The target is a rhodanese domain-containing protein from Obtectomera: MSILRTIIRKYSKMADPARVVKFYDMLKYIHEPTKVIIDVRNPDEFKEGNIPTSKNIPVGVIREALSMTEEVFKKTYLNEKPLESAEIIFYCKSGKRATVALEHALELGYSKSKVYIGSYDDWSTH

The starting binder is a nanobody: EVQLQASGGGLVQPGGSLRLSCAASGIIFSRFLTSWYRQAPGKQREVVATILRKGTTYYQDSVEGRFTISRDMAKNTVYLQMNSLKPEDTAVYFCNAIGTTGPGPDYWGQGTQVTVSS

Folding the sequences together gives this model.
């Protein structure tokens, strides 16, 4: 099979390229209040260093968190629950957990969701 | 007690230059993400420039090439060099420092007025 099939197989193991954001996109997004940035790492990772304006919701509970009512979410995370129309950008350490979170968000109707694949490993070099 | 002191604003002709300064006490700027914001009358506050902990910079499209954010580690001060000023740059300018660990603190300086008059 050709190089095209190999490229397609690579993308089937990763997020849709149209949903991948890069470092310079994240630099803009931290200043945009309409962007919802979610760190899906463990809380100890978030505490030691994170992307500004991000909120921490570990990947293991993302489906449960986004399935909550607005009232339960706000009580649990002390933040407003993202609207289904929100542009949510997930990140983690290296992109793997964030890709799982993206799949959960898409299944729950957050159709504008995206992933910062370089994640904190990339961000922290800057 | 953390204090951010912004200064250097004033009245300037179109095409002129100003240098804003933001001196910090109580924090070390190099451990924060630091930004300049501005707010014109009747408009929402908007980011102008940002410098990250390791020196990477960001500029709003309308000021890129004209403004330069920098810092002096010895003076614990962040600067905004503003060149080729336009009437559209008239605003109150604010400095901001955001912590990068945990739900980190968000510190704001008092604003300094920049007026670009005809």
């Amino acid at each position: 099979m050709s190089i095209l099939r190999t490229i397609i197989r690579k993308y089937s193991k990763m997020a849709d390229p149209a949903r991948v954001v890069k470092f310079y996109d994240m630099l803009k997004y931290i200043h945009e209040p309409t962007k919802v940035i979610i760190d899906v790492r463990n809380p100890d990772e978030f505490k030691e260093g994170n992307i500004p304006t991000s909120k921490n919701i570990p990947v293991g509970v993302i489906r449960e968190a986004l399935s909550m009512t607005e009232e339960v979410f706000k009580k649990t995370y002390l933040n407003e629950k993202p609207l289904e129309s929100a542009e949510i950008i997930f990140y983690c350490k290296s992109g793997k957990r964030a890709t799982v979170a993206l799949e959960h968000a898409l299944e729950l109707g957050y159709s504008k969701s995206k992933v910062y694949i370089g994640s904190y490993d990339d961000w922290s070099t800057h | 007690e953390v204090q951010l002191q912004a200064s250097g604003g004033g009245l300037v002709q179109p095409g002129g230059s100003l240098r804003l300064s933001c001196a910090a006490s109580g924090i070390i700027f190099s451990r924060f993400l630091t930004s300049w914001y501005r707010q014109a009358p009747g408009k929402q506050r908007e980011v102008v420039a940002t410098i990250l902990r390791k020196g990477t910079t960001y500029y709003q499209d309308s000021v890129e090439g004209r403004f330069t954010i920098s810092r002096d580690m010895a003076k614990n001060t962040v600067y905004l060099q503003m060149n080729s000023l336009k009437p559209e740059d008239t605003a109150v300018y604010f400095c901001n420092a955001i912590g990068t660990t945990g739900p980190g603190p968000d510190y704001w300086g008092q604003g300094t007025q920049v007026t670009v008059s005809s």

The site comprises a helical stretch of the target (F23, Y24, L27, K28, I30, H31), the chain's end (W123 to H126), and a helix and loop spanning F46 to T53. The nanobody's CDR2 bridges the first two, its framework meets target H31, and CDR3 follows the third. Numbering is sequential along each chain, not by antibody convention. All structures and outcomes here are computed predictions, unverified by experiment. Each trial modifies the best design so far, the parent.

Trial 1 combines L33→Q in CDR1 with T56→N and Y58→H in CDR2. L33 rests against target I30, P52 and W123, T56 against target F23 and H126, and Y58 against target L27, K28 and H31. Applied together, these substitutions are predicted to be highly detrimental to binding. No reliable pose emerges, so lost hydrophobic packing is only a plausible explanation.

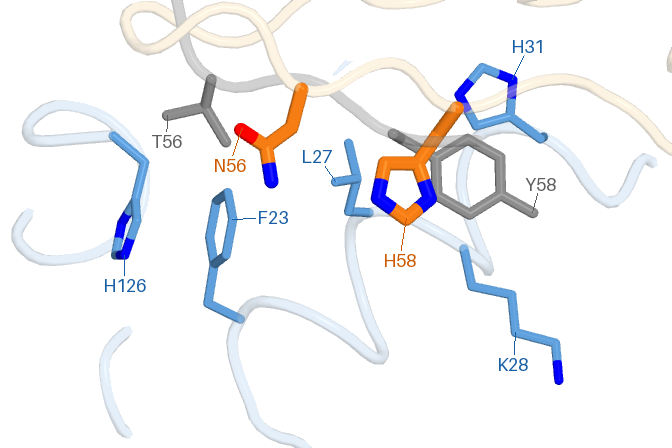
Y58→H and T56→N near target F23, L27, K28, H31 and H126, with old side chains gray, new ones orange and target residues blue. The close-ups each come from a single predicted structure, whose polar contacts are dashed; the text goes by what most predictions agree on, which may be fewer bonds.

Trial 2 makes L52→P, T56→I and Y58→K in CDR2. L52 nestles among target F23, L27, W123 and H126, beside the patches that T56 and Y58 cover. Following these substitutions, the nanobody is expected to bind more weakly. It docks differently, with proline against target H126, lysine against Y24 and isoleucine grazing Y24. Losing the original side-chain fit may drive the move.

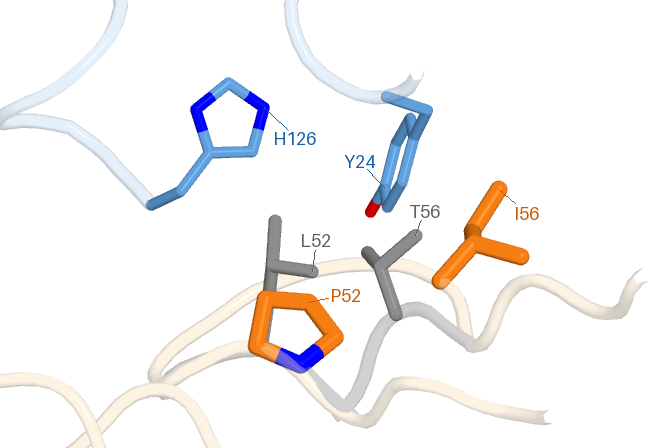
L52→P and T56→I near target Y24 and H126, with the old binder superposed on the new pose.

Trial 3 makes G102→Y in CDR3, where the glycine backbone hydrogen-bonds to target F46, K47 and N50. In our computational screen, this is predicted to strengthen binding, and the variant becomes the parent. Tyrosine keeps the backbone bond to K47 and lies against F46 and K47. That packing probably outweighs the lost bonds and binder T101's lost contact with target E48.

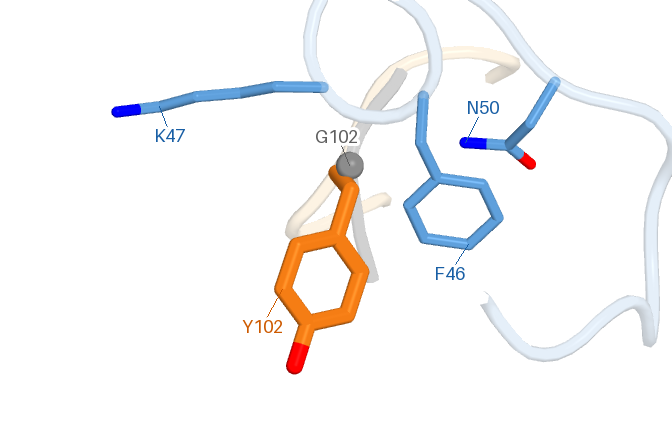
G102→Y beside target F46, K47 and N50.

Trial 4 makes Y58→D, removing the ring that covers target L27, K28 and H31. What happens to predicted binding is that it goes down. Aspartate keeps the L27 contact and forms a salt bridge with K28, but misses H31. Here the charge pair apparently cannot repay the lost aromatic surface.

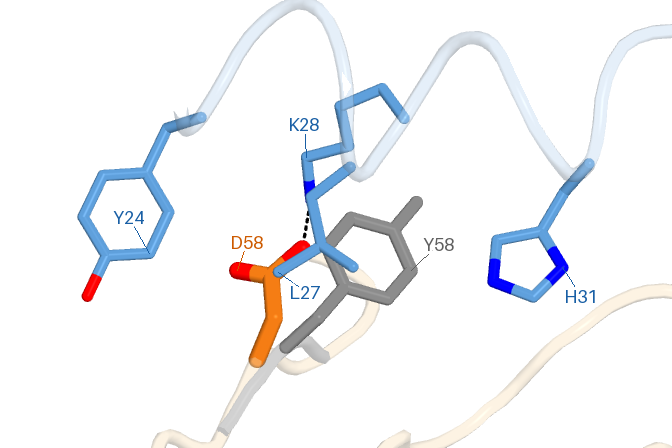
Y58→D beside target Y24, L27, K28 and H31.

Trial 5 combines R53→T in CDR2 with I98→K and Y102→G in CDR3. R53 grazes target H126, I98 touches target P52, and Y102 covers target F46 and K47. Applied to this parent, the set is predicted to benefit binding, and all three carry forward. K98 reaches both P52 and T53 of the target, the new threonine still grazes H126, and glycine recovers its backbone bonds. Binder L33 and Y37 gain packing, while Y58 leaves target H31. Lysine's reach may help, but its contribution is not isolated.

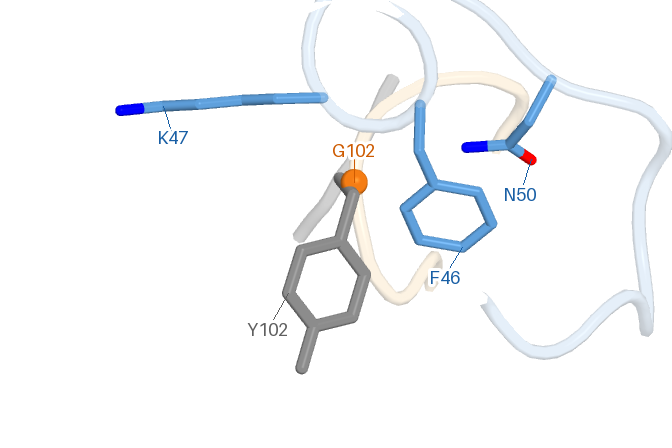
Y102→G beside target F46, K47 and N50.

Trial 6 makes L52→Y, amid target F23, L27, W123 and H126. Following this substitution, modelled binding is much weaker. Tyrosine retains only L27 and W123, and binder K54 and T56 lose backbone bonds to target H126. The ring is probably too bulky to let CDR2 seat closely.

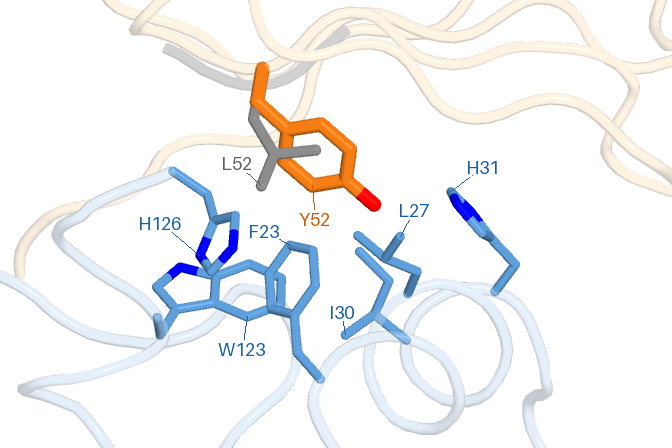
L52→Y among target F23, L27, I30, H31, W123 and H126.

Trial 7 combines K54→Y in CDR2 with G99→F and T101→N in CDR3. K54 lies along target S124 to H126, hydrogen-bonding to the backbone; G99 brushes target P52, and T101 touches target E48. Our screen predicts greatly weakened binding. Tyrosine merely rests on H126, and binder T56 loses hydrogen bonds there. Phenylalanine makes little contact, while asparagine bonds to the E48 backbone. A loosened hold on the target's end is a likely cause.

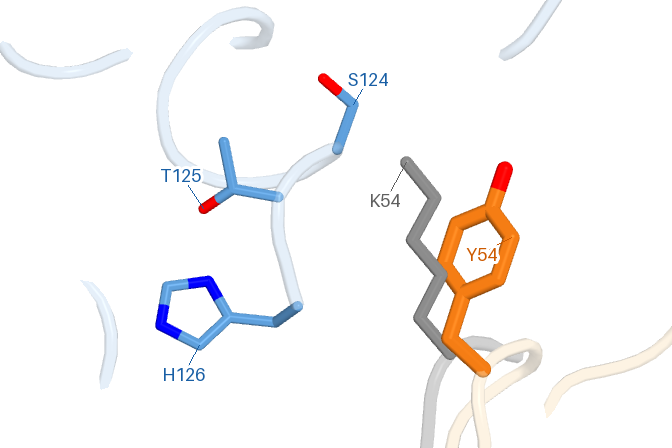
K54→Y beside target S124, T125 and H126.

Trial 8 makes G102→R, at the glycine bonded to target F46, K47 and N50. Predicted binding goes down sharply, leaving no dependable pose. Since tyrosine was accommodated earlier, size alone is an unlikely reason; positive charge beside target K47 may be the trouble.

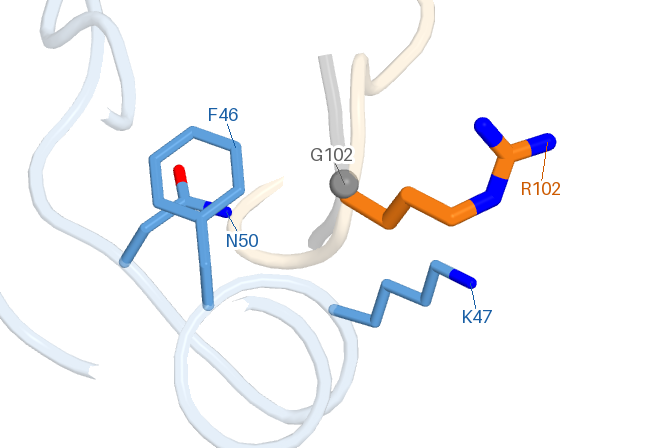
G102→R beside target F46, K47 and N50.

Trial 9 combines L52→S, K98→H and G102→D, whose original residues meet the target's F23/W123 cluster, P52/T53 and F46/K47/N50, respectively. Applied together, they are predicted to be detrimental to binding. Serine trades hydrophobic packing for a bond to the target H126 backbone, histidine reaches only target P52, and aspartate touches target F46 and K47 but loses N50. Any of these losses could contribute.

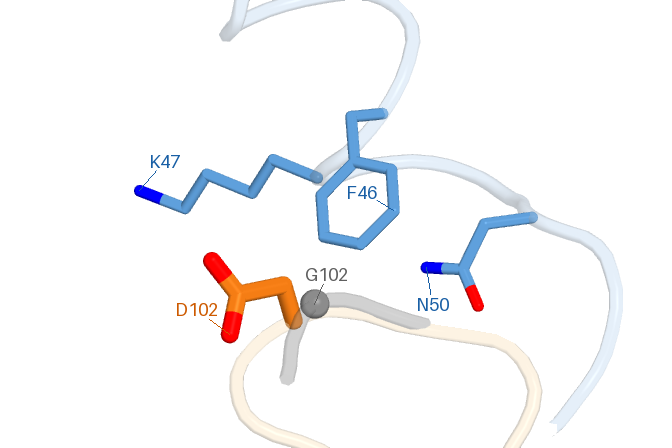
G102→D beside target F46, K47 and N50.

Trial 10 makes T100→L, T101→I and G102→H in CDR3. T100 pairs backbones with target N50, T101 touches target E48, and G102 bonds to target F46, K47 and N50. Following these substitutions, the nanobody is expected to bind far more weakly. It cannot be placed reliably; perhaps the bulkier loop no longer presents its backbone to the target.

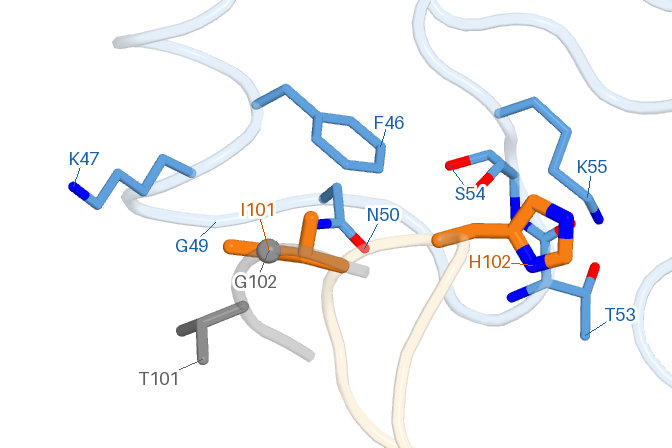
G102→H and T101→I near target F46, K47, G49 and N50, with the variant superposed on the parent's pose.

Trial 11 combines K54→N, G99→D and P103→N. K54 holds target S124 to H126, G99 skims target P52, and P103, in CDR3, leans on target F46. In our screen, the set is predicted to weaken binding severely. With no trustworthy pose, contacts cannot explain why.

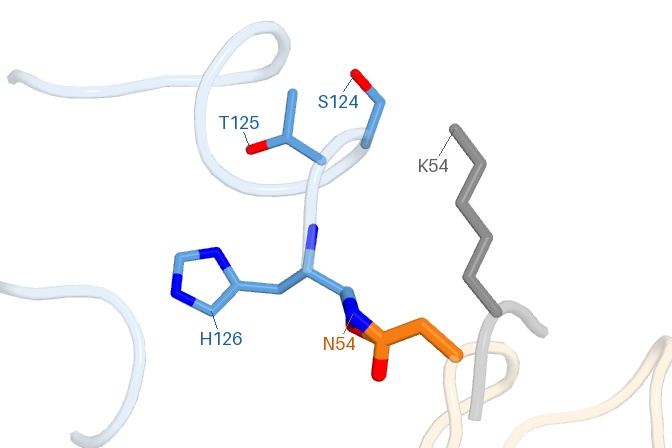
K54→N beside target S124, T125 and H126.

Trial 12 joins R31→K and T34→V, at CDR1 positions without lasting target contact, to Y58→D. The tyrosine now touches target Y24, L27 and K28. What happens to predicted binding is that it goes up, making this the parent. Aspartate keeps Y24 and L27 and forms a salt bridge with K28, while the CDR1 residues remain unengaged. Why the contrast with trial 4? The ring has already left target H31, so removing it may cost less, or the CDR1 substitutions may help indirectly.

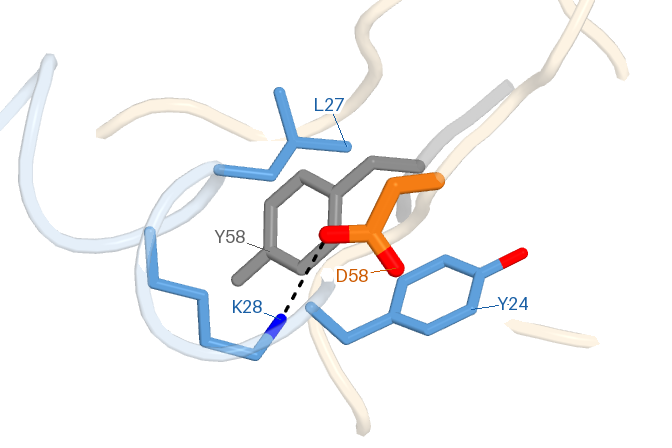
Y58→D beside target Y24, L27 and K28.

Trial 13 makes L52→G, deleting the side chain between target F23, L27, W123 and H126. Applied to this parent, it is predicted to harm binding. Glycine makes no persistent contact, and binder K54 and G55 lose backbone bonds to target H126. Leucine seems both to fill the hollow and to position its loop.

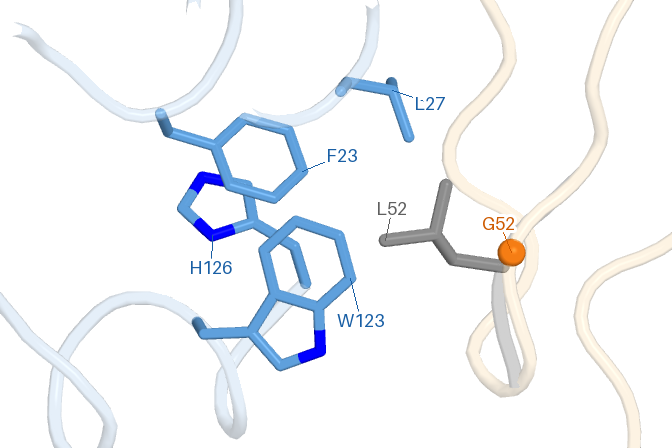
L52→G among target F23, L27, W123 and H126.

Trial 14 combines K54→Q, K98→T and T101→G. K54 holds the target's end, K98 covers target P52 and T53, and T101 skims target K47 to N50. Following these substitutions, computed binding is much weaker, with no convincing pose. Losing both lysines' contacts could be responsible, though the effects cannot be separated.

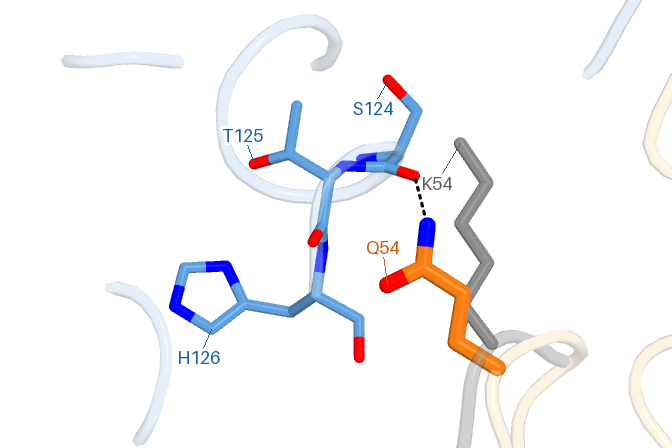
K54→Q beside target S124, T125 and H126.

Trial 15 makes S35→E in CDR1 with T53→S and D58→R. Binder S35 and T53 lightly touch target H31 and H126, respectively, and D58 pairs with target K28. Our screen predicts weakened binding. Glutamate bonds to H31, but binder Y37 and T50 lose their bonds to it. Arginine lies against target L27 and K28 without a salt bridge, and serine changes little. Competition for H31 and repulsion from K28 are both plausible causes.

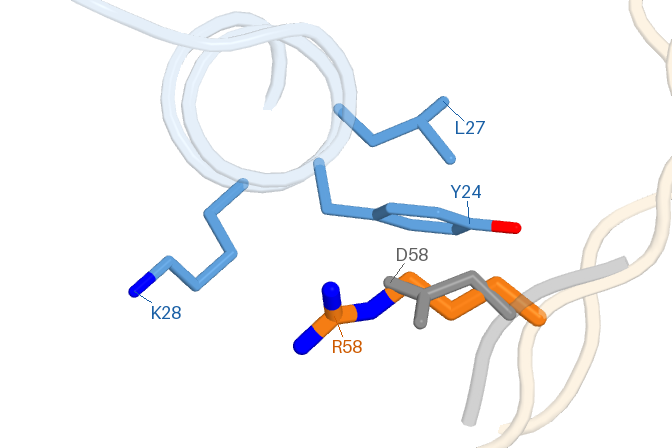
D58→R beside target Y24, L27 and K28.

Trial 16 combines V34→N, T101→G and P103→R. V34 has no stable target contact, T101 skims target K47 to N50, and P103 rests on target F46. Predicted binding goes down steeply. Glycine gains a bond to N50, but neither asparagine nor arginine engages the target. Binder T100 loses its backbone bond to N50, and K98 leaves target T53, suggesting that CDR3 has slipped.

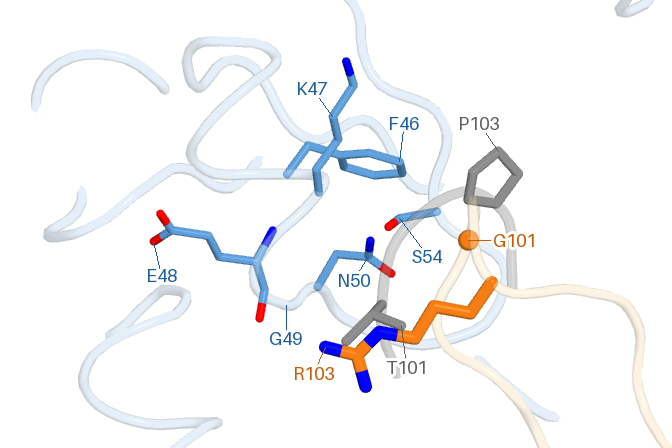
T101→G and P103→R near target F46 to N50, with the old binder superposed on the new pose.

The best design comes from trial 12 and carries R31→K, T34→V, R53→T, Y58→D and I98→K. Its interface is confidently modelled, and its predicted binding is far better than at the start: EVQLQASGGGLVQPGGSLRLSCAASGIIFSKFLVSWYRQAPGKQREVVATILTKGTTDYQDSVEGRFTISRDMAKNTVYLQMNSLKPEDTAVYFCNAKGTTGPGPDYWGQGTQVTVSS

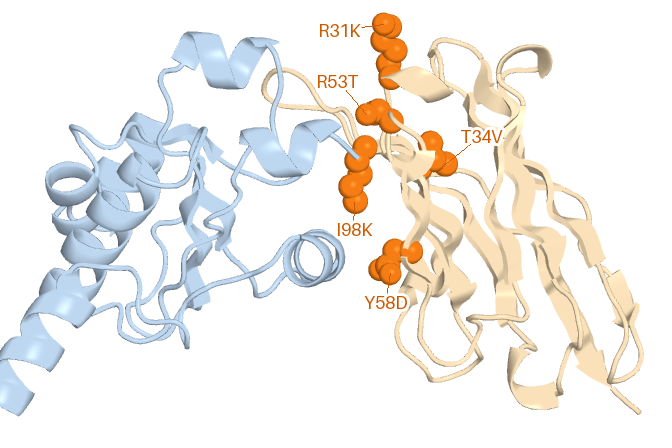
The final complex, with the target pale blue, the binder pale orange and side chains that differ from the start as orange spheres.

Against this target, the predictions favor a medium-sized hydrophobic side chain at binder position 52, where leucine outperforms both tyrosine and glycine. Binder K54, G55 and T56 hold the target's end, L33 covers target I30, P52 and W123, and Y37 and T50 hydrogen-bond to target H31. In CDR3, they favor backbone bonds to target K47 and N50, proline at 103 against target F46, and glycine or tyrosine at 102.

Lysine at binder position 98 and aspartate at 58, facing target K28, belong to improved designs, but only in combination with other substitutions; aspartate alone is unfavorable in an earlier parent. The predictions argue against resizing binder L52 or placing arginine at 102 and, less certainly, against replacing K54 or P103, putting positive charge at 58, or disturbing the hydrogen bonds to target H31.